The surface this binder covered on FlgC, a rod protein of the flagellar basal body in Gammaproteobacteria, was made of helices from the two ends of the target's chain. Leucines, methionines and a tyrosine lay along them, mixed with small polar side chains and a few charged ones. A 69-residue minibinder rested two helices of its own against this face.

The target sequence was: MSLFDAIGVAATSLDAQSQRLNTISSNLANANAVSSSAEETYRAQYPVFETMLNDLTTGNGADGVAGVRVTGIAQSELPAVREYVPTHPLADDEGFIYRPAINSVEEMANMMEASRSYQDSIEAMNTAKQLILRTLTLGR

The starting binder was: LDELLRKLSGYSKELMRLSGKYLKIAASGDDSGDARRKMRKYAKEIREVVAELVKTLAELIREERRRNS

Computed backbone of the complex, before any changes:
Amino acid sequence: MSLFDAIGVAATSLDAQSQRLNTISSNLANANAVSSSAEETYRAQYPVFETMLNDLTTGNGADGVAGVRVTGIAQSELPAVREYVPTHPLADDEGFIYRPAINSVEEMANMMEASRSYQDSIEAMNTAKQLILRTLTLGR
Amino acid sequence: LDELLRKLSGYSKELMRLSGKYLKIAASGDDSGDARRKMRKYAKEIREVVAELVKTLAELIREERRRNS
């Protein structure tokens, strides 16, 4: 894998990570959305990642991971959390409200982790760029 | 390319800062009106920074494609 390919891999990784950040942001915005029924309750969204491989059948010897891409957005299968709050305006006939199965603290911790990983990918791209510049200017 | 990477780094660091502030309030157990207002403010700022990050990344990807075409 060349240094130019490394920049391409880093860019696709950054794109995948930005979509991860976007879905976390959406989950956080809806984490406290109360509904009158489980069917209407917001369901957490998560990106589905796929490892991108440099041409699995190539003869160039590159069997490694070429990057990560988001192939789709999946919804959580976790059921809505039922809570007994009969005084709530959205409580159903039995006095229950429904909340998404989302833990805001966990989602925010995931945001910090994703942001840290994003920063690491930026640093990797900067390093690859510096190596390319060094190769072009210092040696053949 | 350097300018776009610098912007992305700044947005990423801002997301970590905002998330940290949100989590500190959440962990404190303070559920006053002021605490809830701050948490909503941080969540809104996070959404705005994510939007800017995605926009800036799209520019970077377009520039890389042009250079590699």

The structures and binding effects described here were all computed, and none was measured. Each design was built from the best one so far, called the template, and compared with it. Every change was made on the binder.

The first design combined S19→D and E64→K. In the starting binder, S19 on the first helix sat against target M108 and M112, while E64 on the second only grazed target I7. By the model's reckoning, this variant was a weaker binder than the template. No reliable pose emerged, but a carboxylate between methionines would probably lose its surrounding water without finding a polar partner. The lysine's share of the loss was unknown.

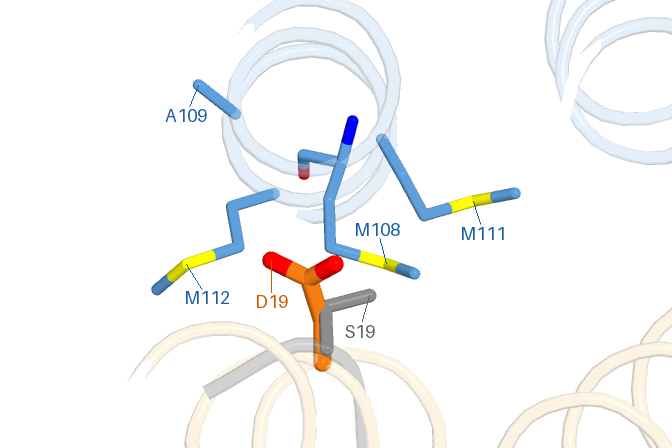
S19→D beside target M108 and M112, with the variant laid onto the template's pose, the old side chain in gray, the new one in orange and target residues in blue. In every panel, a dashed line is a polar contact in that particular model; the text counts only contacts that most of the models share.

Next came L5→Y with K13→N. Binder L5 had leaned on target M125, and K13 had brushed target Q119. Next to the template, the variant was predicted to bind worse, and its placement was uncertain. Tyrosine is longer and more rigid than leucine and may have fitted poorly against the methionine, although either change could have been responsible.

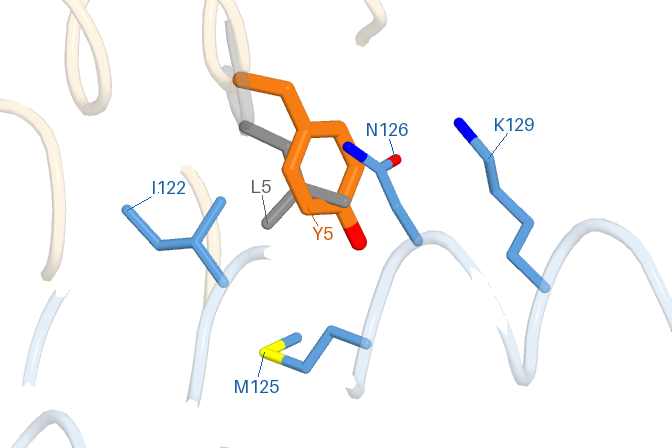
L5→Y with target I122, M125, N126 and K129.

A26→D and I46→Y altered both helices. Binder A26 had lightly touched target V105, and I46 had rested on target M108. The predicted effect of the pair was much weaker binding. There was no trustworthy structure to inspect, but chemistry suggested two problems: a charge beside a nonpolar valine, and a large ring where space may have been short.

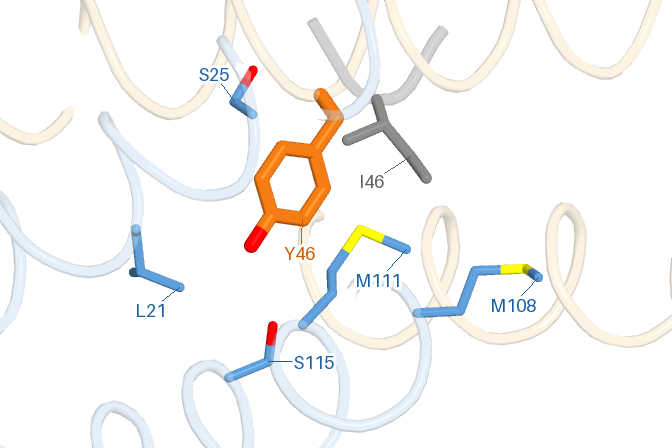
I46→Y among target L21, S25, M108 and M111.

M16→N and S19→I changed neighbouring turns of the first helix, where M16 had lain across target S115 and R116, and S19 against target M108 and M112. Predicted binding went down relative to the template, and the model could not settle on a pose. Isoleucine might seem a natural partner for methionines, but its branched shape may have crowded the site, or the short asparagine may have given up too much of the binder methionine's reach.

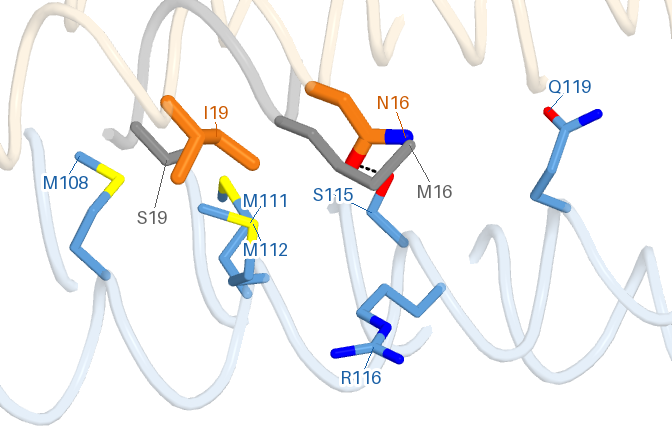
S19→I and M16→N with target M108, M112, S115 and R116.

Another design paired L23→K with R47→A. Binder L23 had nestled among target V105, M108 and M112, and R47 had reached target A29. The model judged it a weaker binder than the template and left its position in doubt. Putting a charge into that greasy patch was a plausible cost, as was cutting back the long arginine.

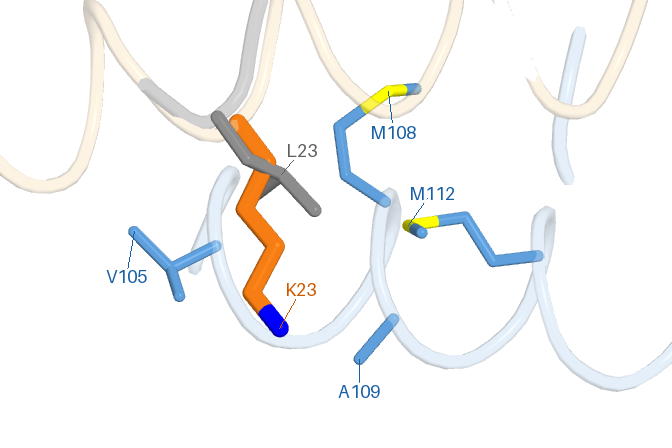
L23→K facing target V105, M108, A109 and M112.

S19→V and R47→T revisited the binder serine next to target M108 and M112 and the binder arginine next to target A29. Compared with the template, this variant was expected to bind less well. Its contacts could not be read with confidence. Both new residues branch close to the backbone, which helices tend to dislike, and this was again a loss that included a larger residue at binder position 19.

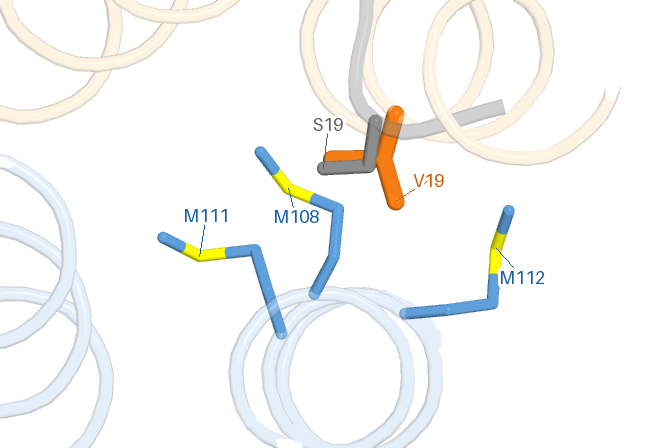
S19→V beside target M108, M111 and M112.

V50→A and L53→R changed the middle of the second helix. V50 had met target L21 and N22, and L53 had met target L21 and Y118. The computed effect was that binding weakened, with no dependable pose. Shrinking one partner of target L21 and charging another probably stripped away some of its nonpolar cover.

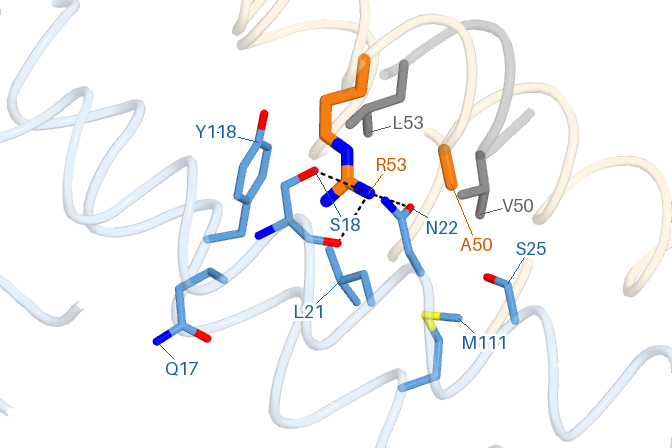
L53→R and V50→A with target S18, L21, N22 and Y118.

Y22→Q came together with L53→I. The binder's tyrosine had lain on target M108, and its leucine had bridged target L21 and Y118. Modelled binding fell against the template, and the docking was again unclear. Losing the ring's broad surface may have mattered, and even isoleucine, with the same atoms as leucine, fills a different space.

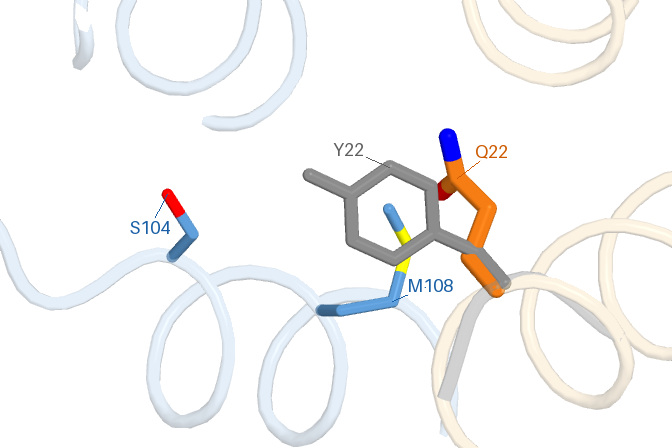
Y22→Q near target S104 and M108, with the variant laid onto the template's pose.

L57→D was made alone, replacing a binder leucine that had sat against target L14 and D15. By the model's reckoning, this was a far stronger binder than the template. The aspartate formed hydrogen bonds to target S18 and Y118, and further contacts appeared between binder M16 and target Q119, binder V50 and target M111, and binder V54 and target N22. Placing one acid close to another, target D15, would normally look unpromising. Apparently it mattered more to give the serine and tyrosine a polar partner, which leucine could not be. This design became the template.

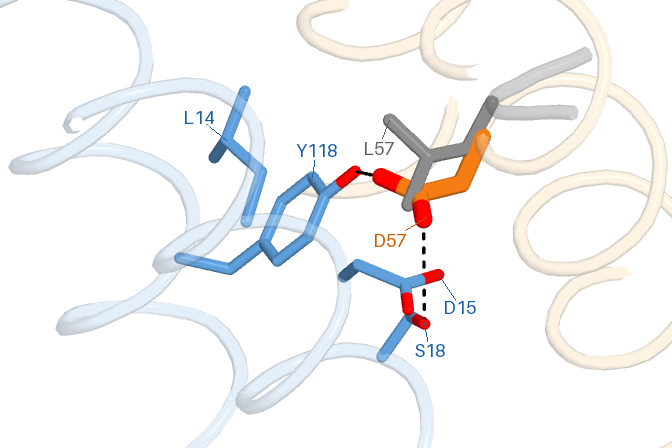
L57→D among target L14, D15, S18 and Y118.

A26→G then removed a methyl group that had only just reached target V105. Next to the new template, the variant was predicted to bind worse. Glycine kept no steady contact with the target, and gains elsewhere, including binder Y22 on target S104 and binder L60 on target M125, did not compensate. Alanine may have served both as a small contact and as a support for the helix, which glycine tends to loosen.

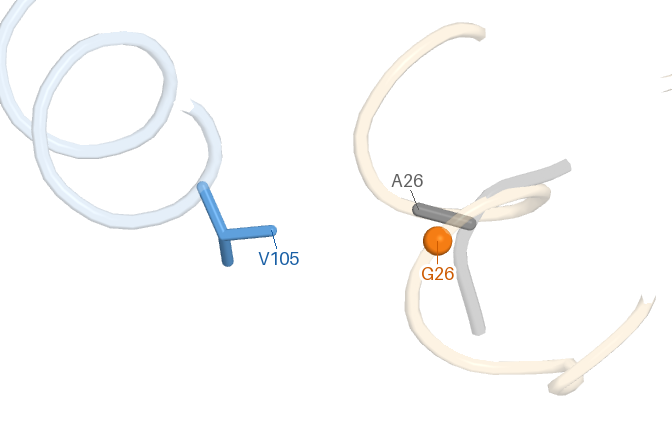
A26→G opposite target V105.

D2→N and D57→P replaced two binder aspartates. D2 had formed a salt bridge with target K129, and D57 had held the hydrogen bonds to target S18 and Y118. The expected effect was that binding got much weaker, and no credible pose remained. Proline cannot make those side-chain bonds and usually distorts a helix, while neutral asparagine cannot keep a salt bridge, so both may have contributed.

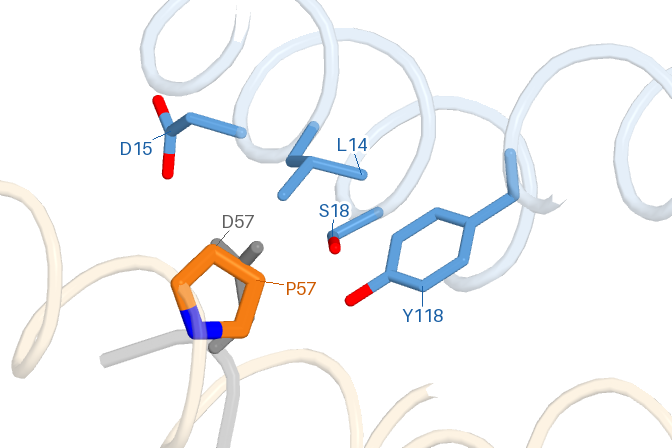
D57→P with target L14, D15, S18 and Y118.

D57→H changed only the aspartate that bonded to target S18 and Y118 and sat near the negative charge of target D15. Predicted binding was about flat against the template. Histidine kept the hydrogen bond to target Y118, made one to D15, and lay against L14, D15 and S18, while binder I61 lost its contact with target D15. The site therefore seemed to need hydrogen bonding more than a negative charge. The template kept D57.

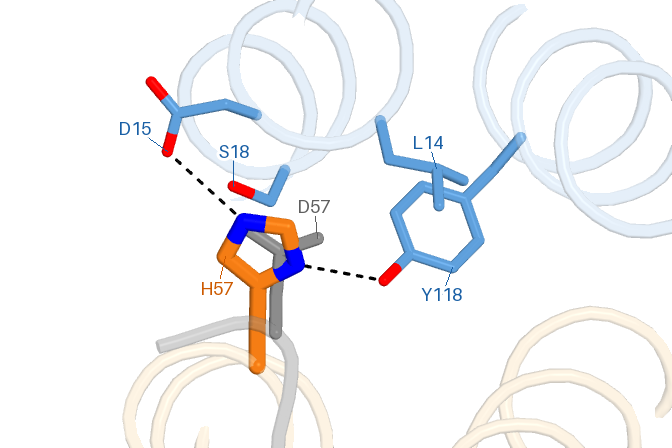
D57→H with target L14, D15, S18 and Y118.

A43→I and I46→A in effect moved an isoleucine one turn along the second helix. A43 had scarcely reached target M108, whereas I46 had pressed on target M108 and M111. The model rated this variant a stronger binder than the template. The new I43 touched target L28 and M108, and A46 still met target M111. Binder R47 gained a hydrogen bond to the backbone of target S25, and binder Y22 and L23 picked up target S104 and M112 respectively, though binder V50 let go of target M111. Nonpolar bulk seemed better placed at 43 than at 46, which would also fit the earlier loss involving tyrosine at 46. The two changes were never separated, and both were carried forward.

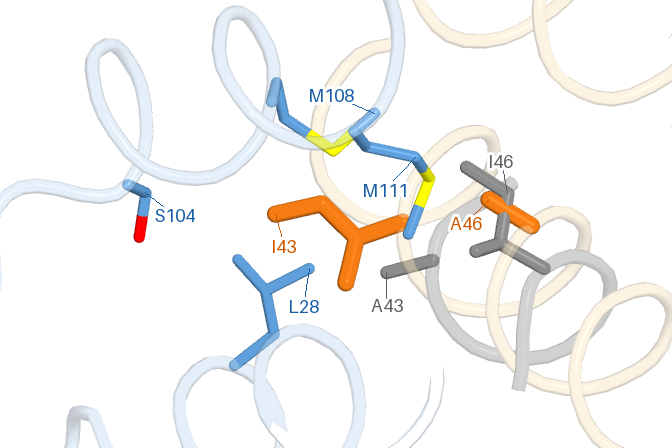
I46→A and A43→I with target L28, S104, M108 and M111.

A26→R and V54→L enlarged two binder residues, which had rested on target V105 and N22 respectively. Set beside the template, the variant was computed to bind far worse. The binder shifted, bringing R26 onto target M111 and L54 onto target G8 and A11, while binder L1 left target K129 and binder L53 left target S18. One or both larger side chains probably did not fit the original arrangement, so the new contacts looked like signs of displacement.

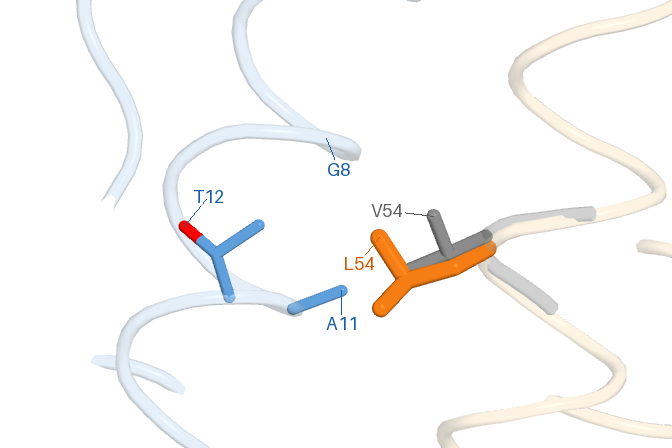
V54→L near target G8, A11 and T12, with the template binder laid onto the variant's pose.

L60→F and I61→Q lay farther along the second helix, where L60 had skimmed target L14 and I61 had sat against target D15. The expected effect was stronger binding. Phenylalanine spanned target L14 and M125, and glutamine stayed against target D15 while adding a hydrogen bond to the backbone of target A11. Binder L1 slackened its contact with target K129. Each change plausibly suited its surroundings, with a broad ring for two nonpolar side chains and an amide for a polar spot, though their separate contributions were unknown. Both entered the template.

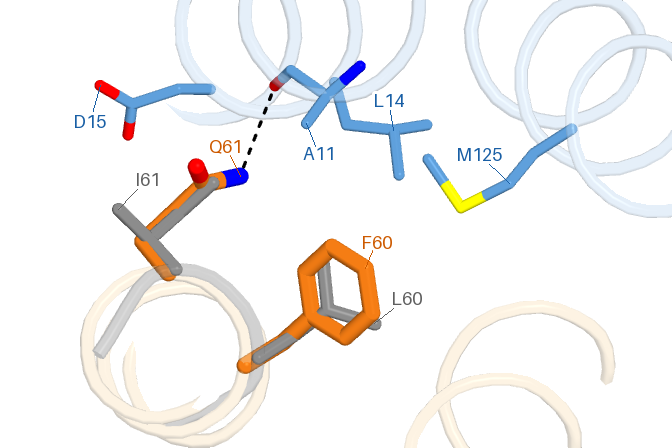
I61→Q and L60→F with target A11, L14, D15 and M125.

L1→F changed the binder's first residue, which lay outside the helix and made only glancing contact with target K129. Predicted binding went down compared with the template. The ring merely brushed target M125 and K129, and such faint contacts did not explain the loss.

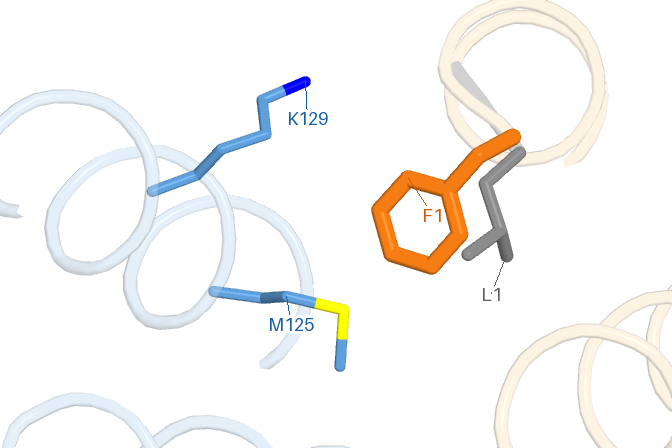
L1→F near target M125 and K129.

S9→D was paired with I43→V. Binder S9 had hydrogen-bonded to target Q119 and touched I122, while binder I43 had covered target L28 and M108. In the model's estimate, this was a much weaker binder than the template. It took a different pose, with D9 in a salt bridge to target K129 and V43 against target L21, N22 and S25. A charge beside target I122, a shorter side chain at binder position 43, or both may have undermined the earlier fit.

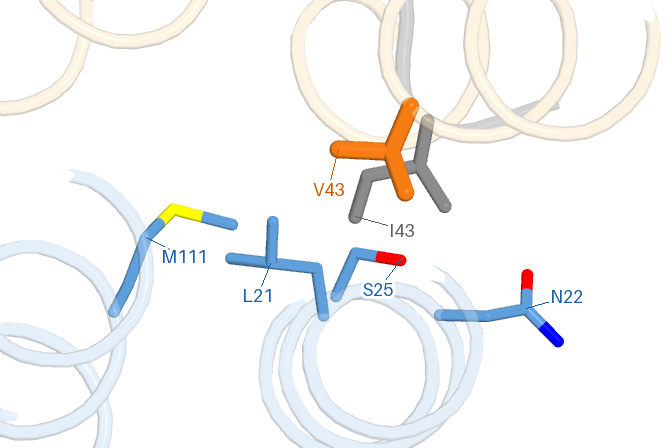
I43→V with target L21, N22, S25 and M111, with the template binder laid onto the variant's pose.

S9→Q and D57→Q put glutamine at two hydrogen-bonding positions, the first facing target Q119 and I122, the second target S18 and Y118. Next to the template, the variant was predicted to bind about equally well. Q9 kept only the contact with target I122, and Q57 lay on target L14 and S18 while still bonding to Y118. Binder Q61 gained a hydrogen bond to target D15, but binder S12, M16 and F60 lost their links to target S115, Q119 and L14 respectively. Gains and losses may have cancelled, and the template stayed as it was.

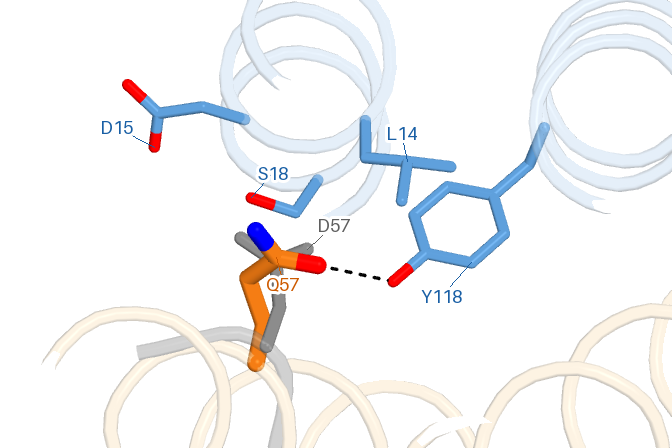
D57→Q among target L14, D15, S18 and Y118.

R47→V and F60→N replaced two large binder side chains. The arginine had hydrogen-bonded to both the backbone and side chain of target S25 and touched A29, and the phenylalanine had joined target L14 and M125. The predicted effect was far weaker binding, and the model could not place the variant reliably. Valine cannot supply those bonds and asparagine offers little nonpolar surface, so the second helix probably lost its hold at two well-separated points.

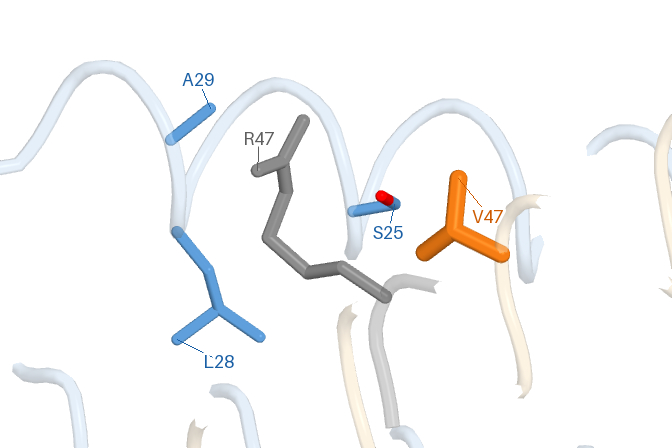
R47→V near target S25, L28 and A29, with the variant laid onto the template's pose.

The best design overall carried A43→I, I46→A, L57→D, L60→F and I61→Q. It was predicted to bind far better than the starting binder, with a confidently modelled interface.

Its sequence was: LDELLRKLSGYSKELMRLSGKYLKIAASGDDSGDARRKMRKYIKEAREVVAELVKTDAEFQREERRRNS

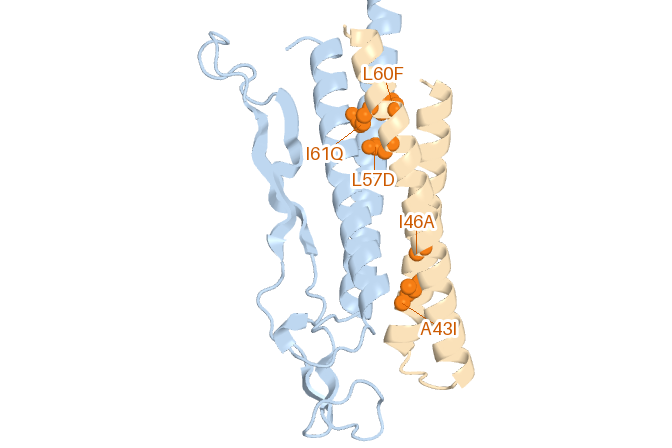
The whole final complex, with the target in pale blue, the binder in pale orange and the side chains that differ from the start as orange spheres.

What the predictions favored most clearly was a hydrogen-bonding side chain at binder position 57. Aspartate far outdid leucine, and histidine did about as well as aspartate, as did glutamine in a paired change. All three bonded to target Y118. Elsewhere on the second helix, the favored arrangement had isoleucine at 43 with alanine at 46 over target L28, M108 and M111, and an aromatic ring at 60 with an amide at 61 over target L14, M125, A11 and D15. It kept binder R47 bonded to target S25, and nonpolar V50 and L53 on target L21.

On the first helix, the predictions favored keeping binder L5, M16, Y22 and L23 for packing, small residues at 19 and 26, a neutral polar residue at 9, and D2 opposite target K129. Most of that evidence came from paired changes, so it was less certain position by position. The things to avoid were new charges against the target's nonpolar patches, glycine or proline in the contacting helices, a ring at binder position 1, and extra bulk at binder positions 19, 26, 46 and 54.